Target, an acylphosphatase from Secundilactobacillus: MSAYQLTVYGRVQGVGFRWSTLRLATEMKMAGTVKNLLDGSVQIVIEGPEEKIAVFIEKLEHNLTPFAKVSSIDKQPIPNQNLTDFQIID

Starting antibody Fv (chains H: and L:, each numbered sequentially; unprefixed residues are the target's): VH: QVHLEESGGGLVKPGGSLRLSCVASGFTFSSDPMSWIRQAPGKGLEWLSYINEDGSFTSNADSMKGRFTISRDNARSSLYLQVHSLRVEDTAVYYCARVGFDEDENFNAFLHWGQGTLVTVSS VL: QSALTQPPSASGTPGQRVTISCSGSSSNVGVEDVHWYQQLPGTAPKLLIYSDSRRPSGVPDRFSGSRSGTSASLAISGLRSEDEADYYCAAFDVSSEGWVFGTGTKVTVL

Computed backbone of the complex, before any changes:
Amino acid sequence: MSAYQLTVYGRVQGVGFRWSTLRLATEMKMAGTVKNLLDGSVQIVIEGPEEKIAVFIEKLEHNLTPFAKVSSIDKQPIPNQNLTDFQIID
Amino acid sequence: QVHLEESGGGLVKPGGSLRLSCVASGFTFSSDPMSWIRQAPGKGLEWLSYINEDGSFTSNADSMKGRFTISRDNARSSLYLQVHSLRVEDTAVYYCARVGFDEDENFNAFLHWGQGTLVTVSS
Amino acid sequence: QSALTQPPSASGTPGQRVTISCSGSSSNVGVEDVHWYQQLPGTAPKLLIYSDSRRPSGVPDRFSGSRSGTSASLAISGLRSEDEADYYCAAFDVSSEGWVFGTGTKVTVL
């Protein structure tokens, strides 16, 4: 079990990206959070097995929603948060 | 300075068709999504359609499905809306709008608007 | 898919504060940023507030916005005659995958 903070850059705010992220994480049965940052990026906390996290990141990068366009993702390891579901937060 | 200029409006009978155009200048047209929005006389704003930068993705409001087709020609810095089977309730000013996206500004709104072209559907 | 709900009108005297509500749903205002547009008589709309509370260059700081839950609010402090216009909120709706506008509010300066 690993946890990461992802910072997603690109056209990712105002285009249903957080909703699409919630849908993806729920479908993959992964816990975490997603929120908009003031610089226009989206911050995601994701917990799970390393293999599932890698698949999650790949799906974020490729056509999660056709309104969004991901330019890059910064990935930072963090301590496990022991989250039980995935939520959009403020 | 950004400028958007719509054209192609006019008087048309019910059942008719028009092709609306929008010529853009003052920004890199091919870098931004575009949208059409309309406003019936004395009424509010209604989003109609969206097209991404290279035209590979489009989306229409449910009420317009099958009657309106958005397209773009990036070589001519031009946006189009083909409207078919026009009805009296389609009478409106039609605006083209730049969908604003700026990594430093972090917003996705209708950043710039043209002045509109009037479509009147009447017998 | 329904328009966001706004009061049809609001009014004040010069110098007063006027607020305009914008009521949406969990599929739009509840999960996406709200933007506001000003439409002066006989003109095209102009972006006034974006991302709930941010002002484009050239918009005076007497215009402010906020969002909470499924509602948003625009405030005009220090009301001036040039503020007489129609005001529209807007948000992306994730269920319909498109934008929805508010019903619009005509602000009158008495």

All structures and binding effects here are computed predictions, and none has been measured.

## Mutant 1

Problem. H:Tyr50 in CDR-H2 and L:Trp99 in CDR-L3 both pack against Phe67, in a target loop. State how H:Y50F with L:W99F alters the predicted interaction.

Solution. It is essentially unaltered. Both new rings still meet Phe67, suggesting that neither the hydroxyl nor the larger indole is essential. The starting sequence remains the working design.

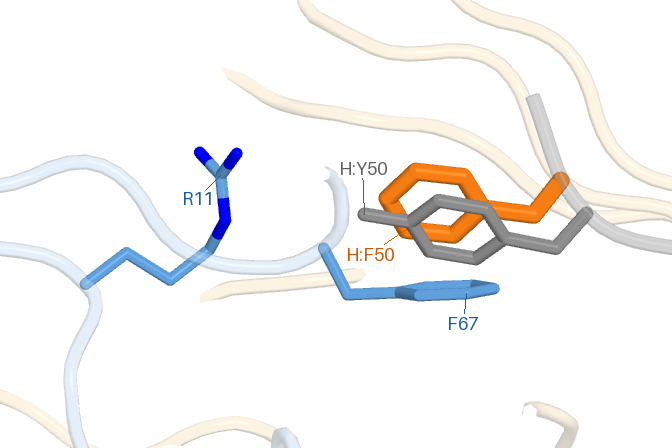
H:Y50F near Arg11 and Phe67, with the old side chain gray, the new one orange and target residues blue. In every panel, a dashed line is a polar contact in that particular model; the text follows the consensus of the predictions, so the two can differ.

## Mutant 2

Problem. H:Phe57 in CDR-H2 lies against Pro66 and Phe67, and L:Trp99 against Phe67. Is the H:F57M, L:W99G mutant predicted to bind worse?

Solution. Yes, far worse, and it is discarded. No reliable pose emerges. Removing both rings probably strips away too much of the hydrophobic surface around Phe67.

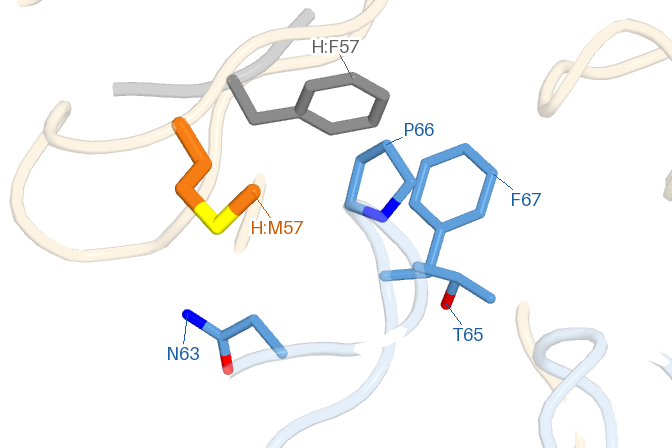
H:F57M near Asn63, Thr65, Pro66 and Phe67.

## Mutant 3

Problem. The backbone of L:Val31 in CDR-L1 hydrogen-bonds to Arg18, while L:Glu97 in CDR-L3 grazes Phe67. I'm tempted to drop L:V31T with L:E97Y. Would that mean missing a better predicted binder?

Solution. No, drop it; predicted binding declines. The mutant cannot be placed with confidence, so contacts do not reveal whether the added polarity, added bulk or lost charge is responsible.

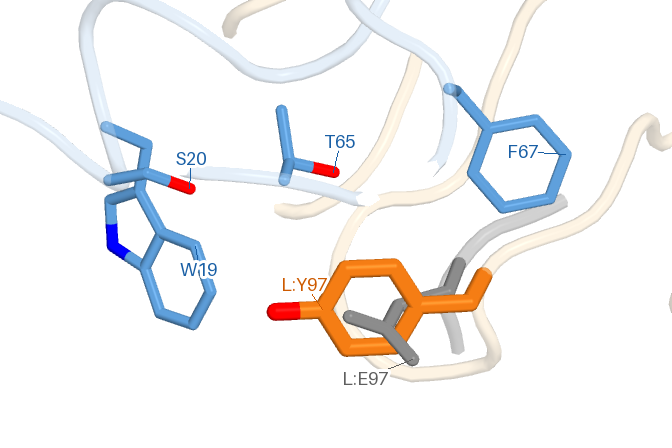
L:E97Y near Trp19, Ser20, Thr65 and Phe67.

## Mutant 4

Problem. H:Phe107 in CDR-H3 has no lasting target contact, and L:Val31 offers only its backbone bond to Arg18. Is predicted binding impaired by H:F107Y with L:V31F?

Solution. Not at all; it is enhanced, and this becomes the working design. L:Phe31 keeps the bond and packs against helical Arg18 and Trp19, plus Ile88 on a strand. The ring plausibly covers nonpolar surface beyond valine's reach, although H:Tyr107, still without steady contact, could help indirectly.

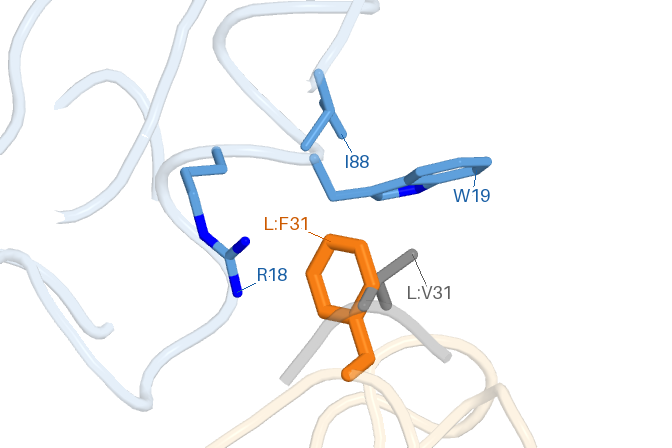
L:V31F near Arg18, Trp19 and Ile88.

## Mutant 5

Problem. H:Phe101 in CDR-H3 rests on Arg11, and L:Phe31 on Arg18, Trp19 and Ile88. True or false: relative to the working design, H:F101D with L:F31V is predicted to favor binding.

Solution. False; it is about unaffected, so neither swap is kept. L:Val31 retains only the backbone bond, H:Asp101 just brushes Arg11, and L:Glu32 loses its Arg18 salt bridge. A new hydrogen bond from H:Asn106 to the Asp39 backbone may compensate. The tie cautions against crediting L:Phe31 alone for the earlier gain.

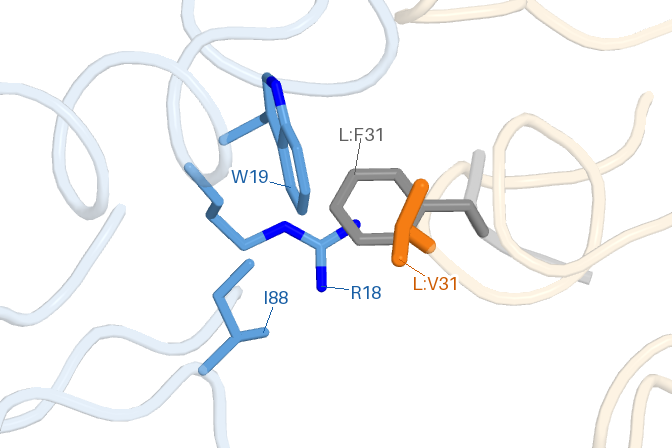
L:F31V near Arg18, Trp19 and Ile88.

## Mutant 6

Problem. H:Tyr50 touches Phe67, while L:Phe92 in CDR-L3 spans Val15, Gly16 and Phe67. State how H:Y50F with L:F92V alters the predicted interaction.

Solution. It is diminished, and the working design stands. Both new residues meet Phe67, and L:Glu97 gains a salt bridge with Arg23, but L:Val92 misses Val15 and Gly16. Since H:Y50F was tolerated in another pairing, the likelier cause is that valine is too short to bridge these loops.

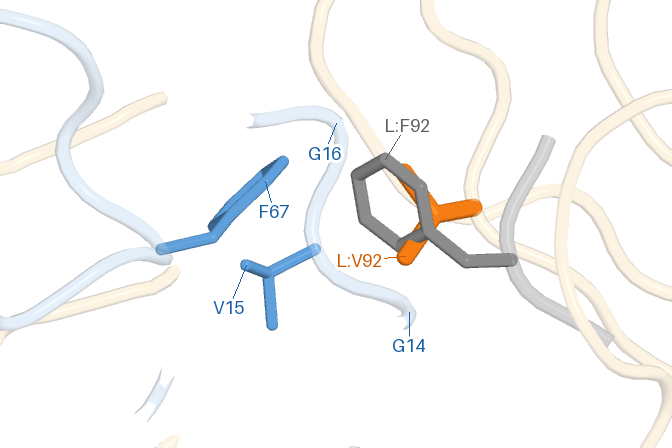
L:F92V near Gly14, Val15, Gly16 and Phe67.

## Mutant 7

Problem. H:Phe101 packs against Arg11. L:Glu32 in CDR-L1 sits on Gly14, hydrogen-bonds to the Gly14 and Gly16 backbones, and forms a salt bridge with Arg18. Is the H:F101Y, L:E32Y mutant predicted to bind worse?

Solution. Yes, far worse, so it is set aside. No dependable pose is found. A carboxylate suits backbone NH groups beside an arginine, and a bulky, neutral tyrosine probably cannot replace it.

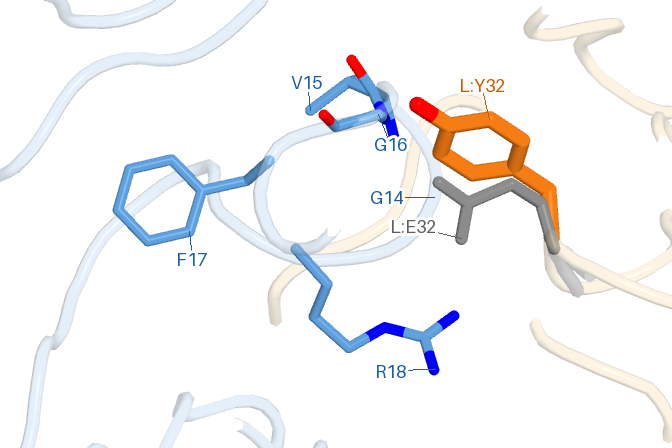
L:E32Y, overlaid on the working design's pose, near Gly14 through Arg18.

## Mutant 8

Problem. H:Asn108 in CDR-H3 contacts Arg11 and Val15 and hydrogen-bonds to the Gln13 backbone. L:Phe92 covers Val15, Gly16 and Phe67. Would dropping H:N108W with L:F92S mean missing a better predicted binder?

Solution. No, drop it; predicted binding falls steeply. H:Trp108 packs against Gly14 and Val15 without the Gln13 bond. L:Ser92 bonds to the Gly14 backbone but gives up the ring's packing. These losses apparently outweigh the gains, including L:Glu97 settling against Phe67.

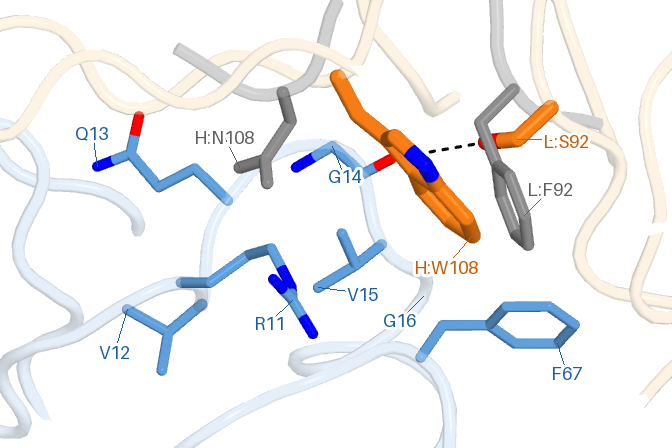
H:N108W and L:F92S near Arg11 through Gly16 and Phe67.

## Mutant 9

Problem. H:Asn108 bonds to the Gln13 backbone, and L:Glu32 to Gly14, Gly16 and Arg18. Is predicted binding impaired by H:N108F with L:E32Y?

Solution. Yes, impaired, and the working design stays. The antibody docks differently, with both new rings against Pro66. Losing the polar groups that grip the glycine-rich loop may leave the original orientation unanchored.

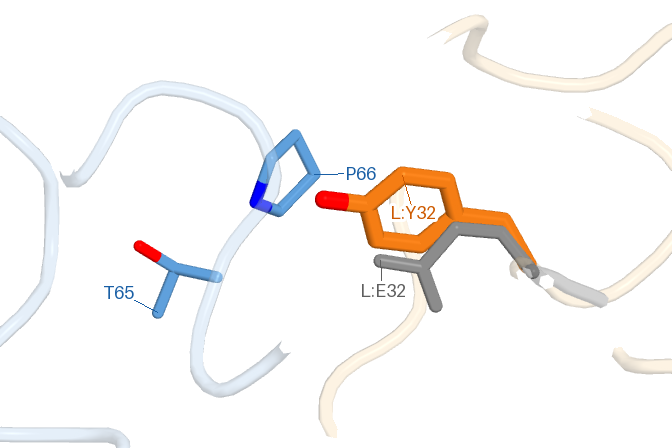
L:E32Y, with the two designs superposed, near Thr65 and Pro66.

## Mutant 10

Problem. H:Glu105 in CDR-H3 has no persistent contact, whereas L:Glu32 engages Gly14, Gly16 and Arg18. True or false: H:E105L with L:E32Q is predicted to favor binding.

Solution. False; it is predicted to disfavor binding and is not kept. H:Leu105 skims Asp39 and Gly40, while L:Gln32 only grazes Gly14 through Gly16, without the hydrogen bonds or salt bridge. Glutamine is nearly glutamate's size, which suggests that the charge itself matters.

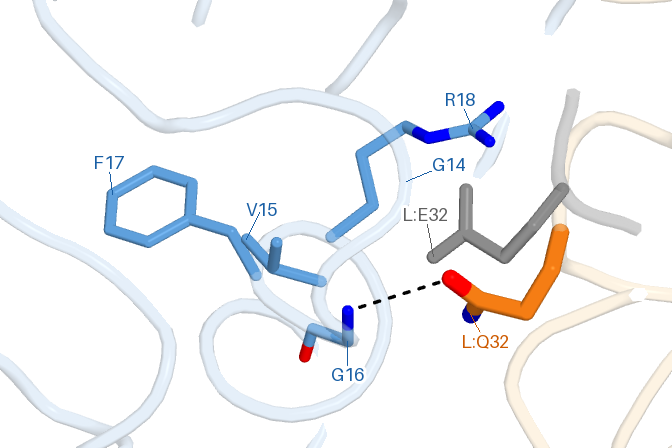
L:E32Q near Gly14 through Arg18.

## Mutant 11

Problem. H:Tyr50 packs against Phe67, and L:Arg54 in CDR-L2 lightly touches Leu38. State how H:Y50M with L:R54W alters the predicted interaction.

Solution. It is diminished, so neither swap carries forward. H:Met50 still meets Phe67, but L:Trp54 finds no steady partner and L:Trp99 loses its Phe67 contact. Disturbed packing around that ring is a possible cause.

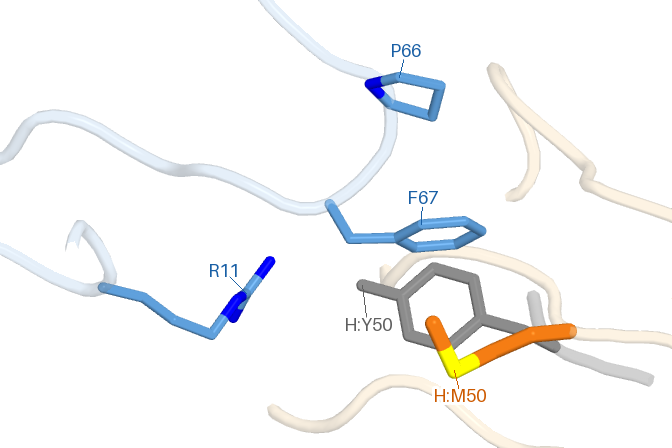
H:Y50M near Arg11, Pro66 and Phe67.

## Mutant 12

Problem. H:Phe101 lies on Arg11, and L:Phe92 on Val15, Gly16 and Phe67. Is the H:F101A, L:F92Y mutant predicted to bind worse?

Solution. No, about equally, and the working design is unchanged. H:Ala101 loses touch with Arg11, while L:Tyr92 keeps the old contacts and adds Gly14. Either the effects cancel or, as mutant 5 also suggests, the ring of H:Phe101 contributes little.

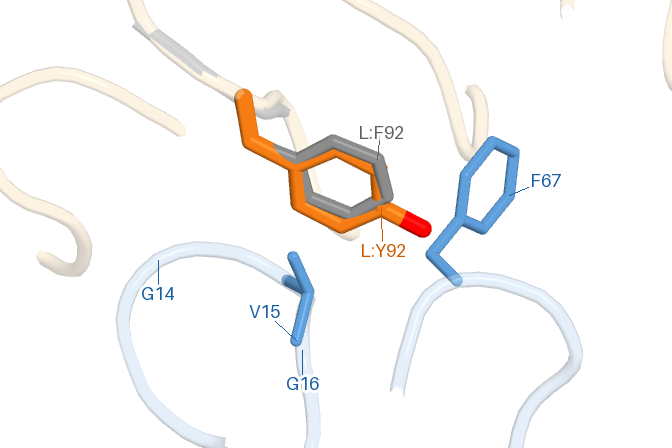
L:F92Y near Gly14, Val15, Gly16 and Phe67.

## Mutant 13

Problem. H:Asn108 and L:Glu32 both hydrogen-bond to the glycine-rich loop, and L:Glu32 also pairs with Arg18. I'm tempted to drop H:N108M with L:E32W. Would I miss a better predicted binder?

Solution. No, drop it; predicted binding declines sharply. The model offers no trustworthy pose. As in mutant 9, larger, less polar side chains seem poorly matched to exposed backbone, though the two swaps cannot be judged separately.

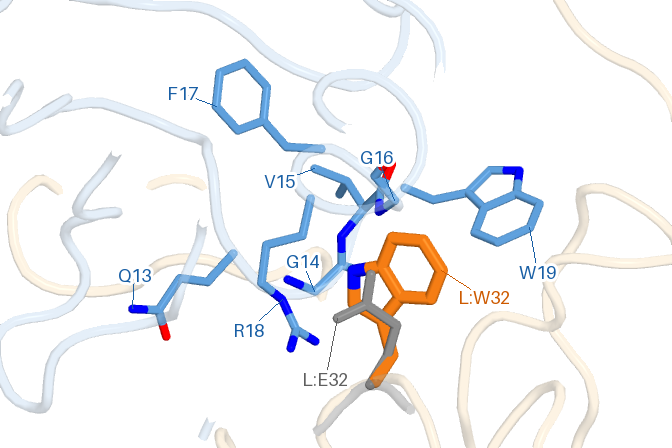
L:E32W, overlaid on the working design's pose, near Gln13 through Trp19.

## Mutant 14

Problem. H:Phe57 contacts Pro66 and Phe67, and L:Phe92 contacts Val15, Gly16 and Phe67. Is predicted binding impaired by H:F57Y with L:F92L?

Solution. Not at all; it is enhanced, giving a new working design. H:Tyr57 keeps only Pro66, L:Leu92 keeps Val15 and Phe67, and L:Glu32 loses its bond to Gly14. These thinner contacts do not explain the gain. Leucine does bridge both loops, however, which valine and serine did not.

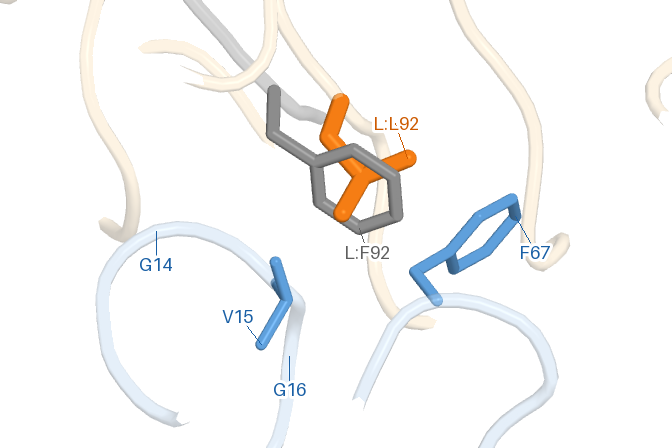
L:F92L near Gly14, Val15, Gly16 and Phe67.

## Mutant 15

Problem. H:Asn108 now hydrogen-bonds to the Gly14 backbone and touches Val15, while L:Trp99 packs against Phe67. True or false: H:N108Q with L:W99R is predicted to favor binding.

Solution. False; it is predicted to disfavor binding and is discarded. H:Gln108 touches Val15 and Phe67 but lacks the hydrogen bond, and L:Arg99 hardly reaches Phe67. Either loss could be responsible, and a new contact between H:Tyr57 and Asn63 does not compensate.

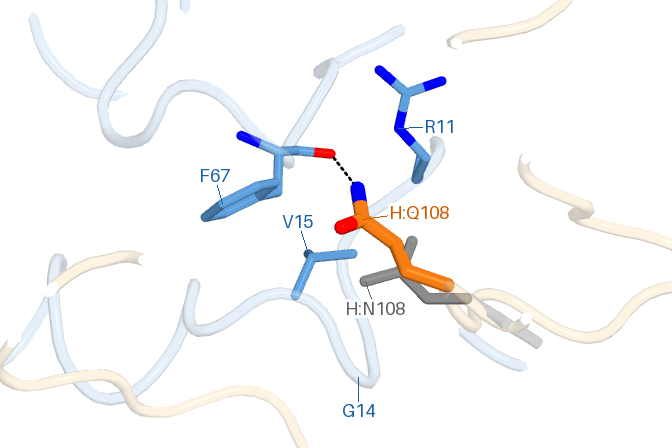
H:N108Q near Arg11, Gly14, Val15 and Phe67.

## Mutant 16

Problem. H:Tyr50 packs against Phe67, which L:Gly98 in CDR-L3 only brushes. State how H:Y50N with L:G98T alters the predicted interaction.

Solution. It is enhanced, and the mutant becomes the working design. Both positions touch Phe67 much as before. Elsewhere, H:Pro33 gains Arg11 and H:Tyr57 gains Asn63 and Thr65, while L:Phe31 loses its backbone bond to Arg18. The smaller asparagine might let the heavy chain settle closer, or threonine might stiffen CDR-L3.

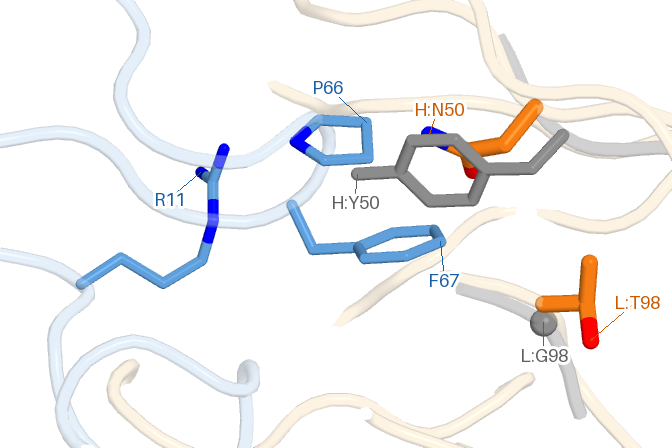
H:Y50N and L:G98T near Arg11, Pro66 and Phe67.

## Mutant 17

Problem. H:Glu105 makes no lasting contact, and L:Trp99 lies against Phe67. Is the H:E105Y, L:W99R mutant predicted to bind worse?

Solution. Yes, worse, so the working design holds. H:Tyr105 finds no steady partner either. H:Asn108 gains a bond to the Gly14 backbone, but L:Val94 loses Gly16. L:Arg99 does pack against Phe67, though a flexible, charged chain probably replaces a broad ring poorly.

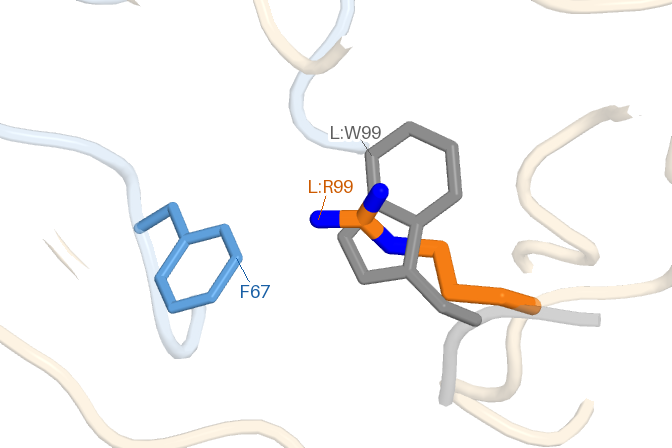
L:W99R near Phe67.

## Mutant 18

Problem. H:Asn50 and L:Trp99 both contact Phe67. Would dropping H:N50Y with L:W99R mean missing a better predicted binder?

Solution. No, drop it; predicted binding declines. Both new residues touch Phe67, and L:Phe31 regains its backbone bond to Arg18. However, H:Tyr57 loses Thr65, H:Ser59 loses Pro66 and L:Val94 loses Gly16. Every mutant carrying L:W99R fares worse, which points toward arginine, although the restored tyrosine may contribute.

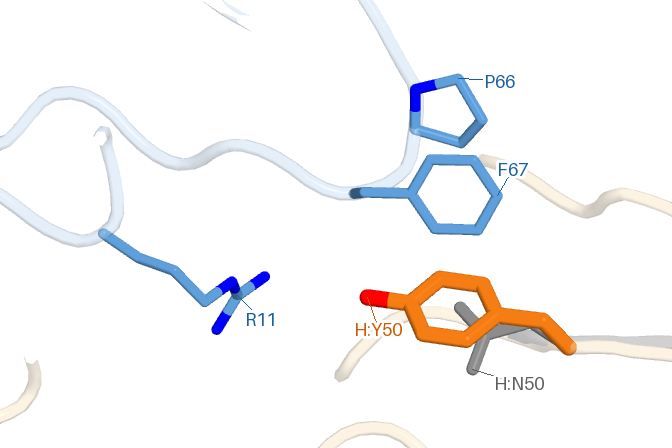
H:N50Y near Arg11, Pro66 and Phe67.

## The resulting design

Mutant 16 is the best overall, with a confidently modelled interface and far better predicted binding than the start. It carries H:Y50N, H:F57Y, H:F107Y, L:V31F, L:F92L and L:G98T.

Final sequence: VH: QVHLEESGGGLVKPGGSLRLSCVASGFTFSSDPMSWIRQAPGKGLEWLSNINEDGSYTSNADSMKGRFTISRDNARSSLYLQVHSLRVEDTAVYYCARVGFDEDENYNAFLHWGQGTLVTVSS VL: QSALTQPPSASGTPGQRVTISCSGSSSNVGFEDVHWYQQLPGTAPKLLIYSDSRRPSGVPDRFSGSRSGTSASLAISGLRSEDEADYYCAALDVSSETWVFGTGTKVTVL

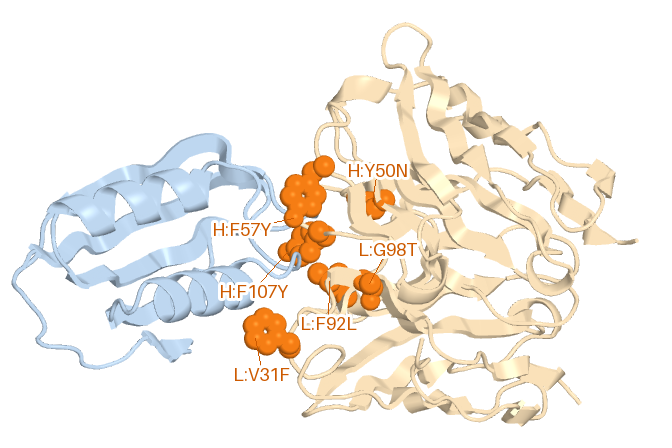
The final complex, with the target pale blue, the binder pale orange and side chains that differ from the start as orange spheres.

## What this target wants

The predictions favor a carboxylate at L:Glu32, facing the glycine-rich loop's backbone and Arg18, and a compact polar residue at H:Asn108, beside Val15. Around Pro66 and Phe67, they favor aromatic rings at H:Tyr57 and L:Trp99, and a hydrophobic side chain at L:Leu92 long enough to reach both Val15 and Phe67. H:Asn50 with L:Thr98 is preferred as a pair, as is L:Phe31, covering Arg18, Trp19 and Ile88, with H:Tyr107. Salt bridges from H:Glu53 to Arg11 and L:Glu97 to Arg23 round out the modelled interface, while H:Phe101 appears more replaceable.

The predictions disfavor neutral or aromatic replacements for L:Glu32, larger residues at H:Asn108, valine or serine at L:Leu92, and arginine or glycine at L:Trp99. Because every swap came with a partner, each single-position preference remains an inference.